Changes to a nanobody binder against a papain-like cysteine peptidase

The target is a papain-like cysteine peptidase from an unclassified Devosia species.

Target sequence, possibly one domain of the full protein: MQRVRAAISLGPNCRGKYHLHRVFADASPSGVFDWQVTPVEAIHCYLRQDFAGLFERADLVVRAGVVWNARYGTSHQHEFPRDLSPGQLDACYPAARARHEHLCRKTRALLGGRGPLLLVFSRPVAGEVVAELRAAVSRYNPRLAFHLVAEPAAGAVGDWTGNAEVWDELLTPFDITLLEGLAAAWRKRRRDRRRAAGRAPMPPHALP

Starting nanobody sequence: EVQLVESGGGLVQAGGSLRLSCVASGISSSLDNAAWYRQPPGNERDWVATILGDITLYADSVKGRFTVSRDNAKNTLYLQMNSLEPEDTATYYCWDFTNEIWGQGTLVTVSS

This is the structural model for those sequences.
Amino acid sequence: MQRVRAAISLGPNCRGKYHLHRVFADASPSGVFDWQVTPVEAIHCYLRQDFAGLFERADLVVRAGVVWNARYGTSHQHEFPRDLSPGQLDACYPAARARHEHLCRKTRALLGGRGPLLLVFSRPVAGEVVAELRAAVSRYNPRLAFHLVAEPAAGAVGDWTGNAEVWDELLTPFDITLLEGLAAAWRKRRRDRRRAAGRAPMPPHALP
Amino acid sequence: EVQLVESGGGLVQAGGSLRLSCVASGISSSLDNAAWYRQPPGNERDWVATILGDITLYADSVKGRFTVSRDNAKNTLYLQMNSLEPEDTATYYCWDFTNEIWGQGTLVTVSS
């Protein structure tokens, strides 16, 4: 059993955050990669740019109801109303930018600490892709202790909430060390919600 | 299995034009969401232009001089580069956002 202070998604999609929340509940804090599709090259850009400049209005376009960042190839279904028209982007952008900046600050704070963290990557990829991501996180903060694990096998196409058995096995070696006293109090208060947890939490919008 | 191959690079004088091609193989789908990047000698890779379906966007440094386009029948992405400047000297890479693969690059050298 490996103890970590927090577990967060490193992208590239919503599946990582879904399973972190399902397994670790409130111990899995929100981060910038939770609610967007982020290609690996864009993850590298977030780290290289210290999470700055990844959400500029001039880079954003609407295609088929989805906001895309044309510079970085990210897509942002959950920061905007569904089926957004191109004419609505300017009105929605200030709030979406503020939320994206907030999540960037949270992610930077975790990655800028000492850890240990669990970072999850929610798509099967070649070993060198994982190794380069691990190296990029180490370059971002050489003092950070962390584990980076990747989804070892693909789930069904289009089933972003699936693959639960694979994720249960992937996450089994890890335990989250909460703020012990506060966490104990909060766990007692939340006992009734856990009995209702037959319904997994969902991201802020329906599935993409 | 999926491969991207860039071509059309070469040596050109400032003010000249080149057309780069990026041919996708091993895919039955089009290069619907794709981009061009470039890496100047000794520098990091910079974004040049993106095509998302019928939508195009350009870096400020190339806007008005470069045009990205796609020929679906040939599974080919193009970059038409006009009014070339020495600062455009770089290896140009094609990127497929869907499959997350790079081509091997094609070198463009712009002499003054």

Every structure described here was modelled, and every change in binding was judged by a structure prediction model's view of the interface; nothing was measured in the lab.

We begin with a double mutant. Predicted binding after aspartate in place of Gly53 and phenylalanine in place of Glu100 was far weaker, so the starting design remained the baseline. In that baseline, Gly53, in the binder's CDR2 loop, made only slight contact with the target's Arg63. Glu100, in CDR3, did much more: it rested against Pro39, hydrogen-bonded to the backbone of Val40 and formed a salt bridge with Arg123. The model found no placement of the mutant that could be trusted, so its new contacts can't be described. Phenylalanine has no charge to offer Arg123, which may have contributed, but the two changes came together and can't be separated.

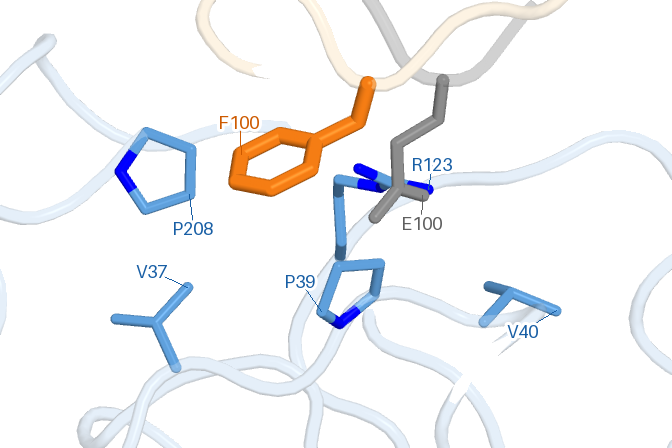
Phenylalanine in place of Glu100, with the old side chain in gray, the new one in orange and target residues including Pro39, Val40 and Arg123 in blue. Dashes in these pictures mark polar contacts in a single prediction; only those that persist from model to model count as bonds in the text.

The model suggests that phenylalanine in place of Asn33 left affinity for the target higher than before, and this mutant became the new baseline. Residue 33 is in the binder's CDR1. Asn33 had hydrogen-bonded to the target's Arg63, whereas Phe33 lay against Trp68 and Gly73. Nearby, the binder's Leu52 gained contact with Arg63, while Leu52 and Trp47 both lost contact with Ala70, and Leu57 lost Val61. This was a single change, so the predicted gain belongs to it. A likely reason is that a large aromatic side chain suits Trp68 better than a small polar one.

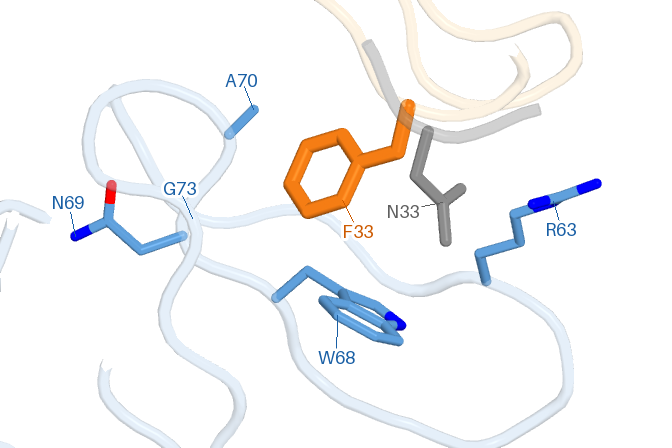
Phenylalanine in place of Asn33, drawn with the target's Arg63, Trp68, Ala70 and Gly73.

Next came a binder carrying four changes, asparagine in place of Asp32, lysine in place of Phe33, arginine in place of Leu52 and phenylalanine in place of Ile55, which was predicted to about match the baseline in binding the target. It was not carried forward. Asp32, in CDR1, had formed a salt bridge with Arg63, and Asn32 held no steady contact. Lys33 kept Trp68 but lost Gly73. Arg52, in CDR2, still touched Arg63 and Trp68, though it brought a second positive charge close to Arg63. Phe55, also in CDR2, kept Val61 and added Ala70. The level result probably reflects losses and gains that offset one another, and the mutant alone can't say which change did what.

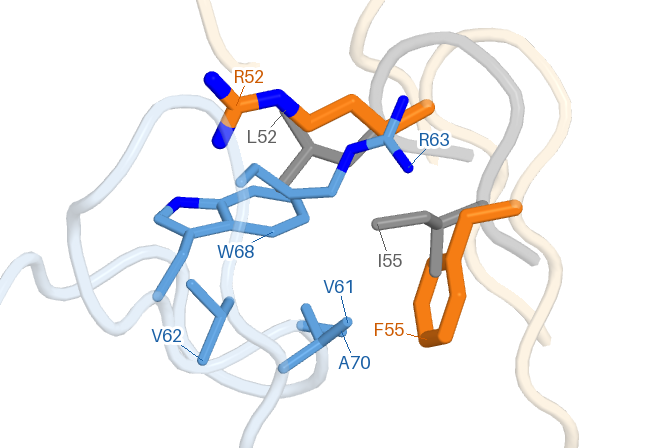
Arginine in place of Leu52 and phenylalanine in place of Ile55, drawn with the target's Val61, Arg63, Trp68 and Ala70.

One of those four changes was then made by itself. Predicted binding after asparagine in place of Asp32 was weaker, and the baseline stayed as it was. Asp32 had paired its negative charge with the positive charge of the target's Arg63. Asn32 is nearly the same size but neutral, and it made no steady contact with the target. The loss of that salt bridge is the likely reason. It also suggests that, in the previous mutant, something among the other three changes made up for this one.

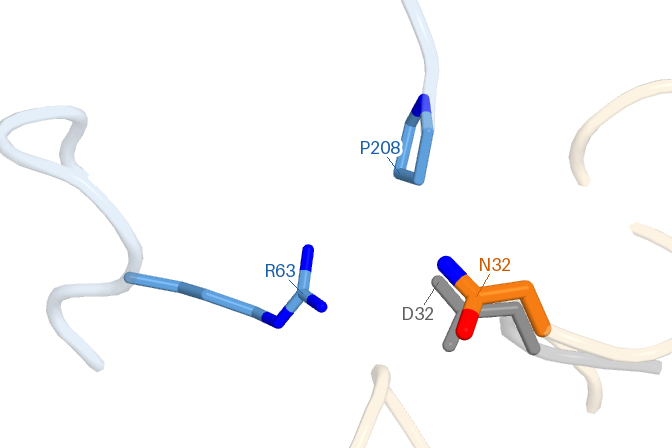
Asparagine in place of Asp32, drawn with the target's Arg63 and Pro208.

The model suggests that tyrosine in place of Leu52 left affinity for the target far lower than before, so the baseline was kept. What makes this mutant instructive is that its contacts looked good. Leu52 had rested against the target's Arg63 and Trp68. Tyr52 kept both and added a hydrogen bond to Trp68. The contacts therefore don't explain the large predicted loss. Tyrosine is bulkier than leucine, and its size may have come at a cost that a list of contacts doesn't show.

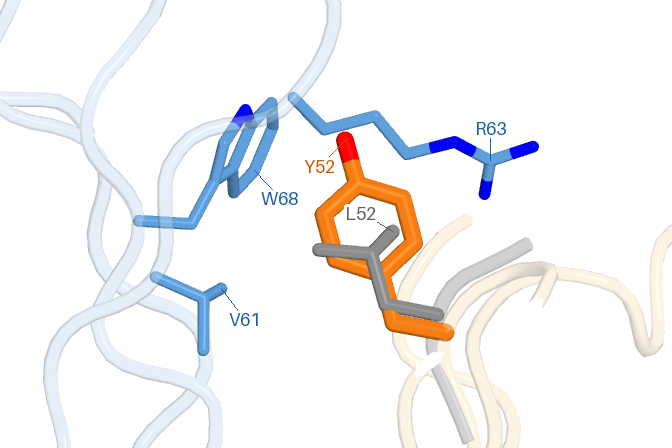
Tyrosine in place of Leu52, drawn with the target's Val61, Arg63 and Trp68.

The binder carrying aspartate in place of Gly53 and glutamine in place of Glu100 was predicted to underperform the baseline in binding the target, and it was set aside. Here the two changes pulled in different directions. Asp53 formed a new salt bridge with the target's Arg63. Gln100 stayed against Pro39 and hydrogen-bonded to Arg123, but it lost the hydrogen bond to the backbone of Val40, and with no charge it could not keep the salt bridge. The binder's Glu44 also gained contact with Arg48. A plausible reading is that the new charge pair at Arg63 didn't repay what was lost at residue 100, though the pair of changes leaves this open.

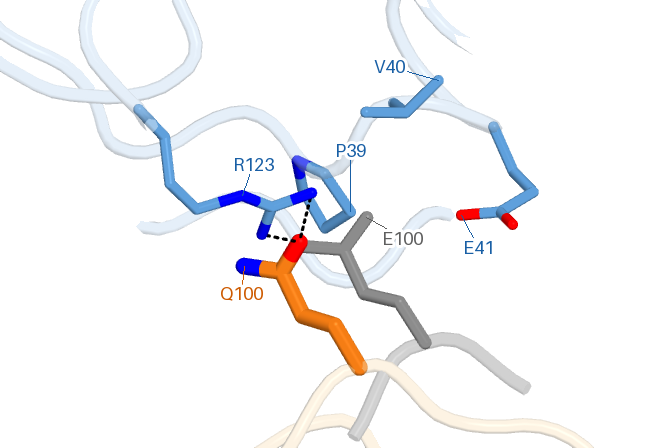
Glutamine in place of Glu100, drawn with the target's Pro39, Val40, Glu41 and Arg123.

Predicted binding after tyrosine in place of Thr50 was far weaker, and the baseline did not move. Thr50 is in CDR2, where its side chain hydrogen-bonded to the backbone of the target's Ala70 and rested against the same residue. For the mutant, the model offered no placement firm enough to read contacts from. As a single change, it does show that this position was sensitive. Tyrosine is much larger than threonine, so the likely trouble is a shortage of room beside Ala70.

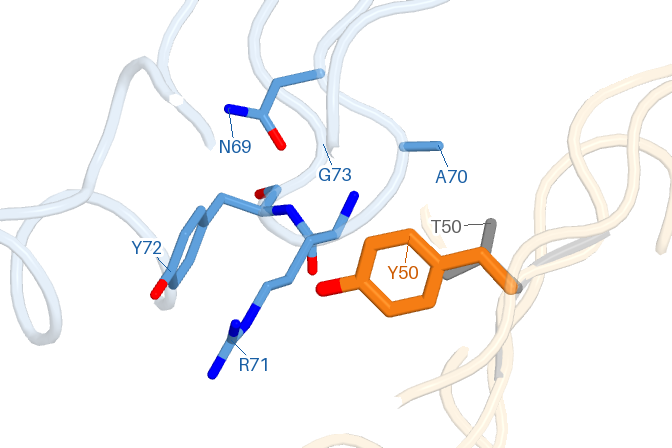
Tyrosine in place of Thr50, laid onto the earlier design's pose, with the target's Asn69, Ala70, Arg71, Tyr72 and Gly73.

The model suggests that tryptophan in place of Leu52 together with glutamine in place of Glu100 left affinity for the target lower than before, so the baseline stood. Trp52 kept Arg63 and Trp68, reached Val61, and hydrogen-bonded to Arg63 through its own backbone. Gln100 kept Pro39 and the bond to the backbone of Val40, and it touched and hydrogen-bonded to Arg123. Two salt bridges were missing, however: the one from residue 100 to Arg123, and the one from the binder's Asp32 to Arg63. Losing both charge pairs probably outweighed the added contacts, but neither change can be blamed individually.

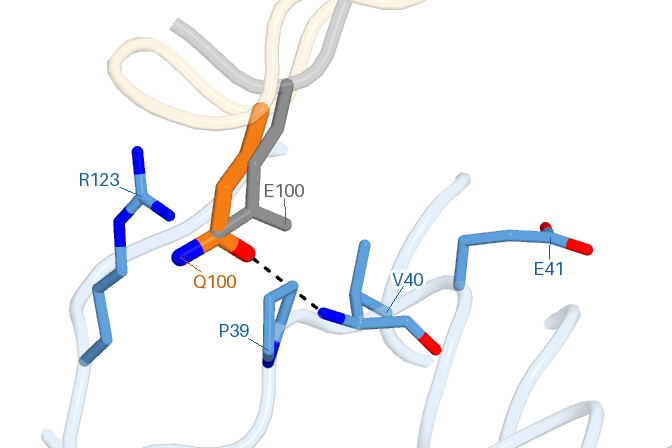
Glutamine in place of Glu100, in the mutant that also carried tryptophan at 52, drawn with the target's Pro39, Val40, Glu41 and Arg123.

The binder carrying proline in place of Glu100 was predicted to underperform the baseline in binding the target, and the baseline was retained. This time residue 100 was changed alone. Glu100 had held Pro39, the backbone of Val40 and the charge of Arg123; Pro100 kept no more than a faint contact with Arg123. Proline's side chain has neither a charge nor a hydrogen-bonding group, so it could replace none of the polar contacts, which is the likely reason for the loss.

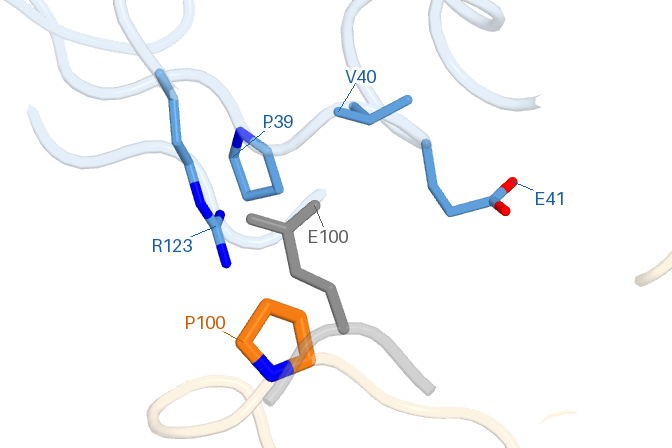
Proline in place of Glu100, drawn with the target's Pro39, Val40, Glu41 and Arg123.

Predicted binding after threonine in place of Asp32 and arginine in place of Glu100 was far weaker, and the baseline was unchanged. Both changes removed an acid that had been paired with an arginine on the target: Asp32 with Arg63, and Glu100 with Arg123. The model gave no dependable placement for the mutant, so there are no new contacts to report. The likely problem is charge, since Thr32 is neutral and Arg100 carries the same sign as Arg123. How much each change contributed is unknown.

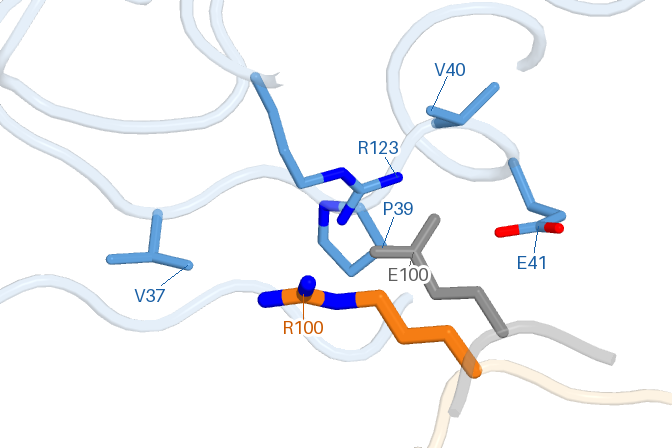
Arginine in place of Glu100, drawn with the target's Val37, Pro39, Val40, Glu41 and Arg123.

The model suggests that isoleucine in place of Leu52 together with aspartate in place of Glu100 left affinity for the target higher than before, and this mutant became the baseline. Ile52 kept Arg63 and Trp68 and added Ala70. Asp100 kept everything Glu100 had done, namely Pro39, the backbone of Val40 and the salt bridge with Arg123, and it also rested against Arg123. Elsewhere, Trp47 regained Ala70 and Leu57 regained Val61, while Phe33 exchanged Gly73 for Arg63 and Phe97 lost Tyr72. Both changes were conservative, preserving a greasy side chain at 52 and a negative charge at 100, which probably helped. The credit has to be shared.

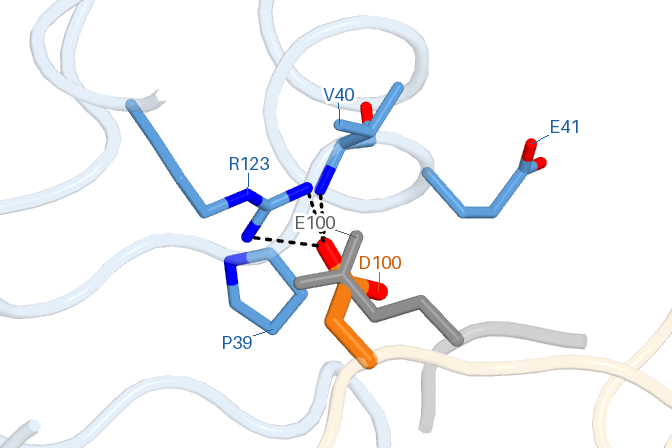
Aspartate in place of Glu100, drawn with the target's Pro39, Val40, Glu41 and Arg123.

The binder carrying valine in place of Thr50 and tyrosine in place of Ile52 was predicted to fall far short of the baseline in binding the target, and it went no further. Thr50 had hydrogen-bonded to the backbone of Ala70, and Ile52 had rested against Arg63, Trp68 and Ala70. No trustworthy placement emerged for the mutant. Valine is close to threonine in size but its side chain can't hydrogen-bond, which may have mattered. Tyrosine at 52 had already been predicted to do badly by itself, so Val50 can't be judged from this pair.

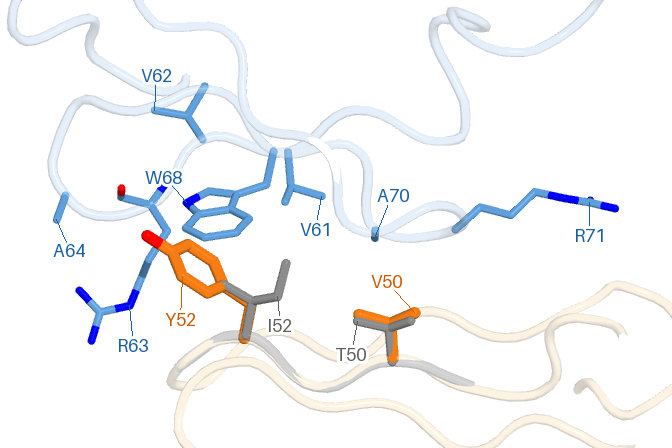
Tyrosine in place of Ile52 and valine in place of Thr50, laid onto the earlier design's pose, with target residues including Val61, Arg63, Trp68 and Ala70.

Predicted binding after valine in place of Leu31, valine in place of Phe33, lysine in place of Leu57 and isoleucine in place of Thr98 was stronger, and this mutant became the baseline. Residue 31, in CDR1, held no steady contact before or after. Val33 kept Trp68 but gave up Arg63. Lys57, in CDR2, kept Val61 and Ala70, lost Asp59, and hydrogen-bonded to the backbone of Ala58. Ile98, in CDR3, touched Trp68, where Thr98 had made no steady contact. Ile52 also gained Val61. The new hydrogen bond and the extra greasy contact with Trp68 are reasonable explanations, but four changes share the result.

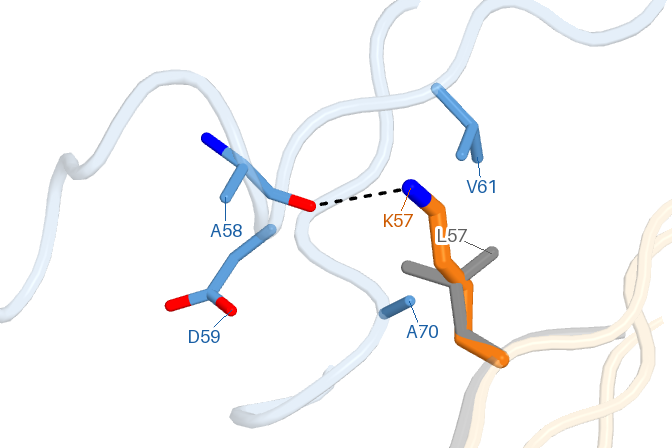
Lysine in place of Leu57, drawn with the target's Ala58, Asp59, Val61 and Ala70.

The model suggests that tyrosine in place of Thr50 together with methionine in place of Ile52 left affinity for the target far lower than before, so the baseline held. Thr50 still had its two interactions with Ala70, and Ile52 now rested against Val61, Arg63, Trp68 and Ala70. The mutant had no placement worth interpreting. Tyr50 had given a similarly large predicted loss when it was the only change, and its bulk is again the likely cause. Met52 can't be assessed in its company.

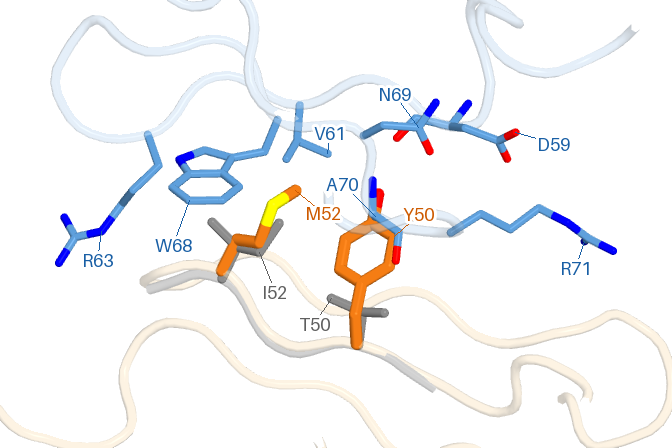
Methionine in place of Ile52 and tyrosine in place of Thr50, laid onto the earlier design's pose, with target residues including Val61, Arg63, Trp68 and Ala70.

The binder carrying isoleucine in place of Phe97 and serine in place of Asp100 was predicted to underperform the baseline in binding the target, and the baseline remained. Both residues are in CDR3. Phe97 had spanned Trp68, Ala70 and Gly73; Ile97 kept only Gly73. Asp100 had held Pro39, the backbone of Val40 and Arg123; Ser100 made a single hydrogen bond, to Glu41. Trp95 gained Gly73 and Trp102 gained a hydrogen bond to Glu41, while Ile52 lost Val61. The smaller, neutral replacements probably gave up more than those gains returned.

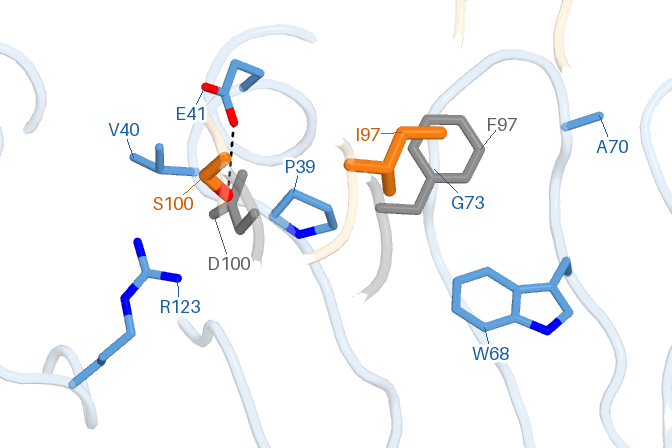
Serine in place of Asp100 and isoleucine in place of Phe97, drawn with target residues including Val40, Trp68, Gly73 and Arg123.

Predicted binding after asparagine in place of Ser30, asparagine in place of Val33, leucine in place of Ile52 and serine in place of Asp100 was far weaker, leaving the baseline in place. Residue 30, in CDR1, had no steady contact either way. Asn33 gave up Trp68 for a hydrogen bond to Arg63. Leu52 kept Trp68 and Ala70 but lost Val61 and Arg63. Ser100 retained only faint contact with Pro39, Val40 and Arg123, and Phe97 lost Trp68 and Ala70. The missing charge at residue 100 is a likely contributor, but the four changes can't be ranked.

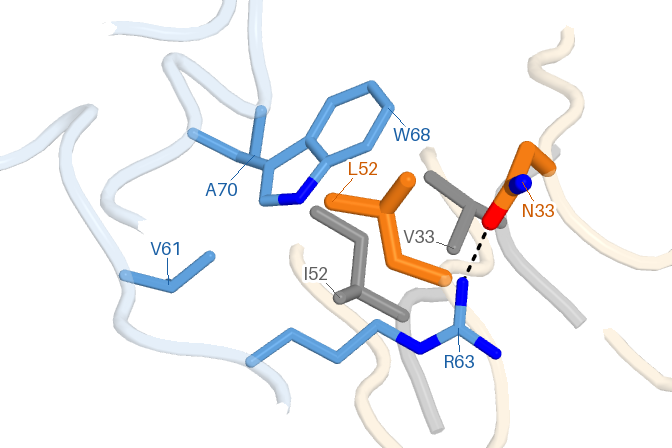
Leucine in place of Ile52 and asparagine in place of Val33, drawn with the target's Val61, Arg63, Trp68 and Ala70.

The model suggests that phenylalanine in place of Lys57 left affinity for the target lower than before, and the baseline was kept. Phe57 still rested against Val61 and Ala70, but it lost the hydrogen bond that the lysine side chain had made to the backbone of Ala58. The binder's Trp47 also lost both its hydrogen bond to the backbone of Ala70 and its contact with that residue. This was a single change, and the likely reason is that phenylalanine's side chain can't hydrogen-bond.

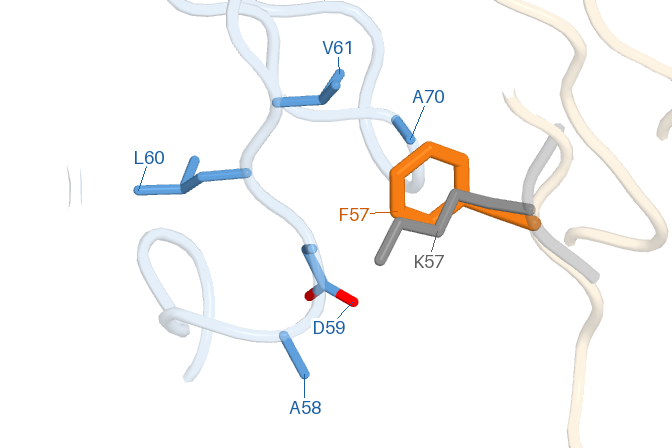
Phenylalanine in place of Lys57, drawn with the target's Ala58, Asp59, Val61 and Ala70.

That leaves the mutant with Val31, Val33, Lys57 and Ile98 as the best design overall, built on the earlier Ile52 and Asp100. Its predicted binding was far stronger than that of the starting design, and the model was confident of its interface.

Final nanobody sequence: EVQLVESGGGLVQAGGSLRLSCVASGISSSVDVAAWYRQPPGNERDWVATIIGDITKYADSVKGRFTVSRDNAKNTLYLQMNSLEPEDTATYYCWDFINDIWGQGTLVTVSS

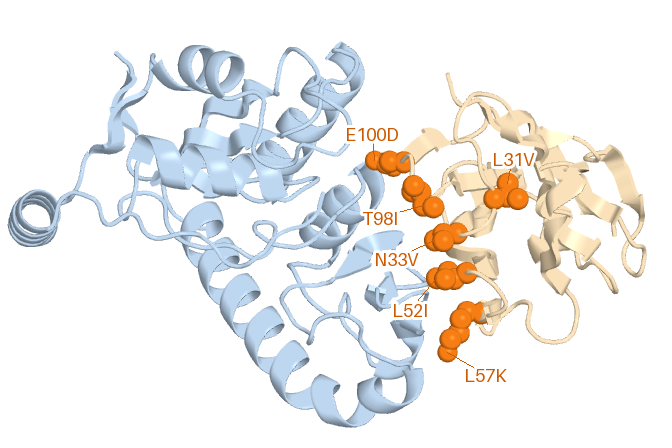
The whole final complex, with the target in pale blue, the binder in pale orange and the side chains that differ from the start as orange spheres.

So what does this target want from a binder? The predictions favor acids opposite its two arginines. Aspartate at 32 faces Arg63, and losing that charge alone weakened predicted binding. At 100, facing Arg123, aspartate or glutamate served best; proline alone did worse, and every mutant with another residue there fell short, though always alongside other changes.

Between the arginines, Trp68, Ala70 and Val61 favor greasy contacts. Phenylalanine at 33 beat asparagine by itself, and valine later served there within a successful group. At 52, isoleucine belongs to the best design, while tyrosine alone was predicted to be very costly. Phenylalanine at 97 and isoleucine at 98 also belong to this surface, although neither was tested singly.

Two positions call for side chains that can hydrogen-bond to the target's backbone: a compact threonine at 50, beside Ala70, and lysine at 57, near Ala58. Tyrosine at 50 and phenylalanine at 57 were each predicted to do worse as single changes. Tyr37, Trp47, Trp95 and Trp102 also touch the target but were never changed, so their importance is untested.

The things to avoid, then, are bulk at 50, tyrosine at 52, and the loss of negative charge at 32 or 100. New contacts alone are a poor guide, as Tyr52 showed.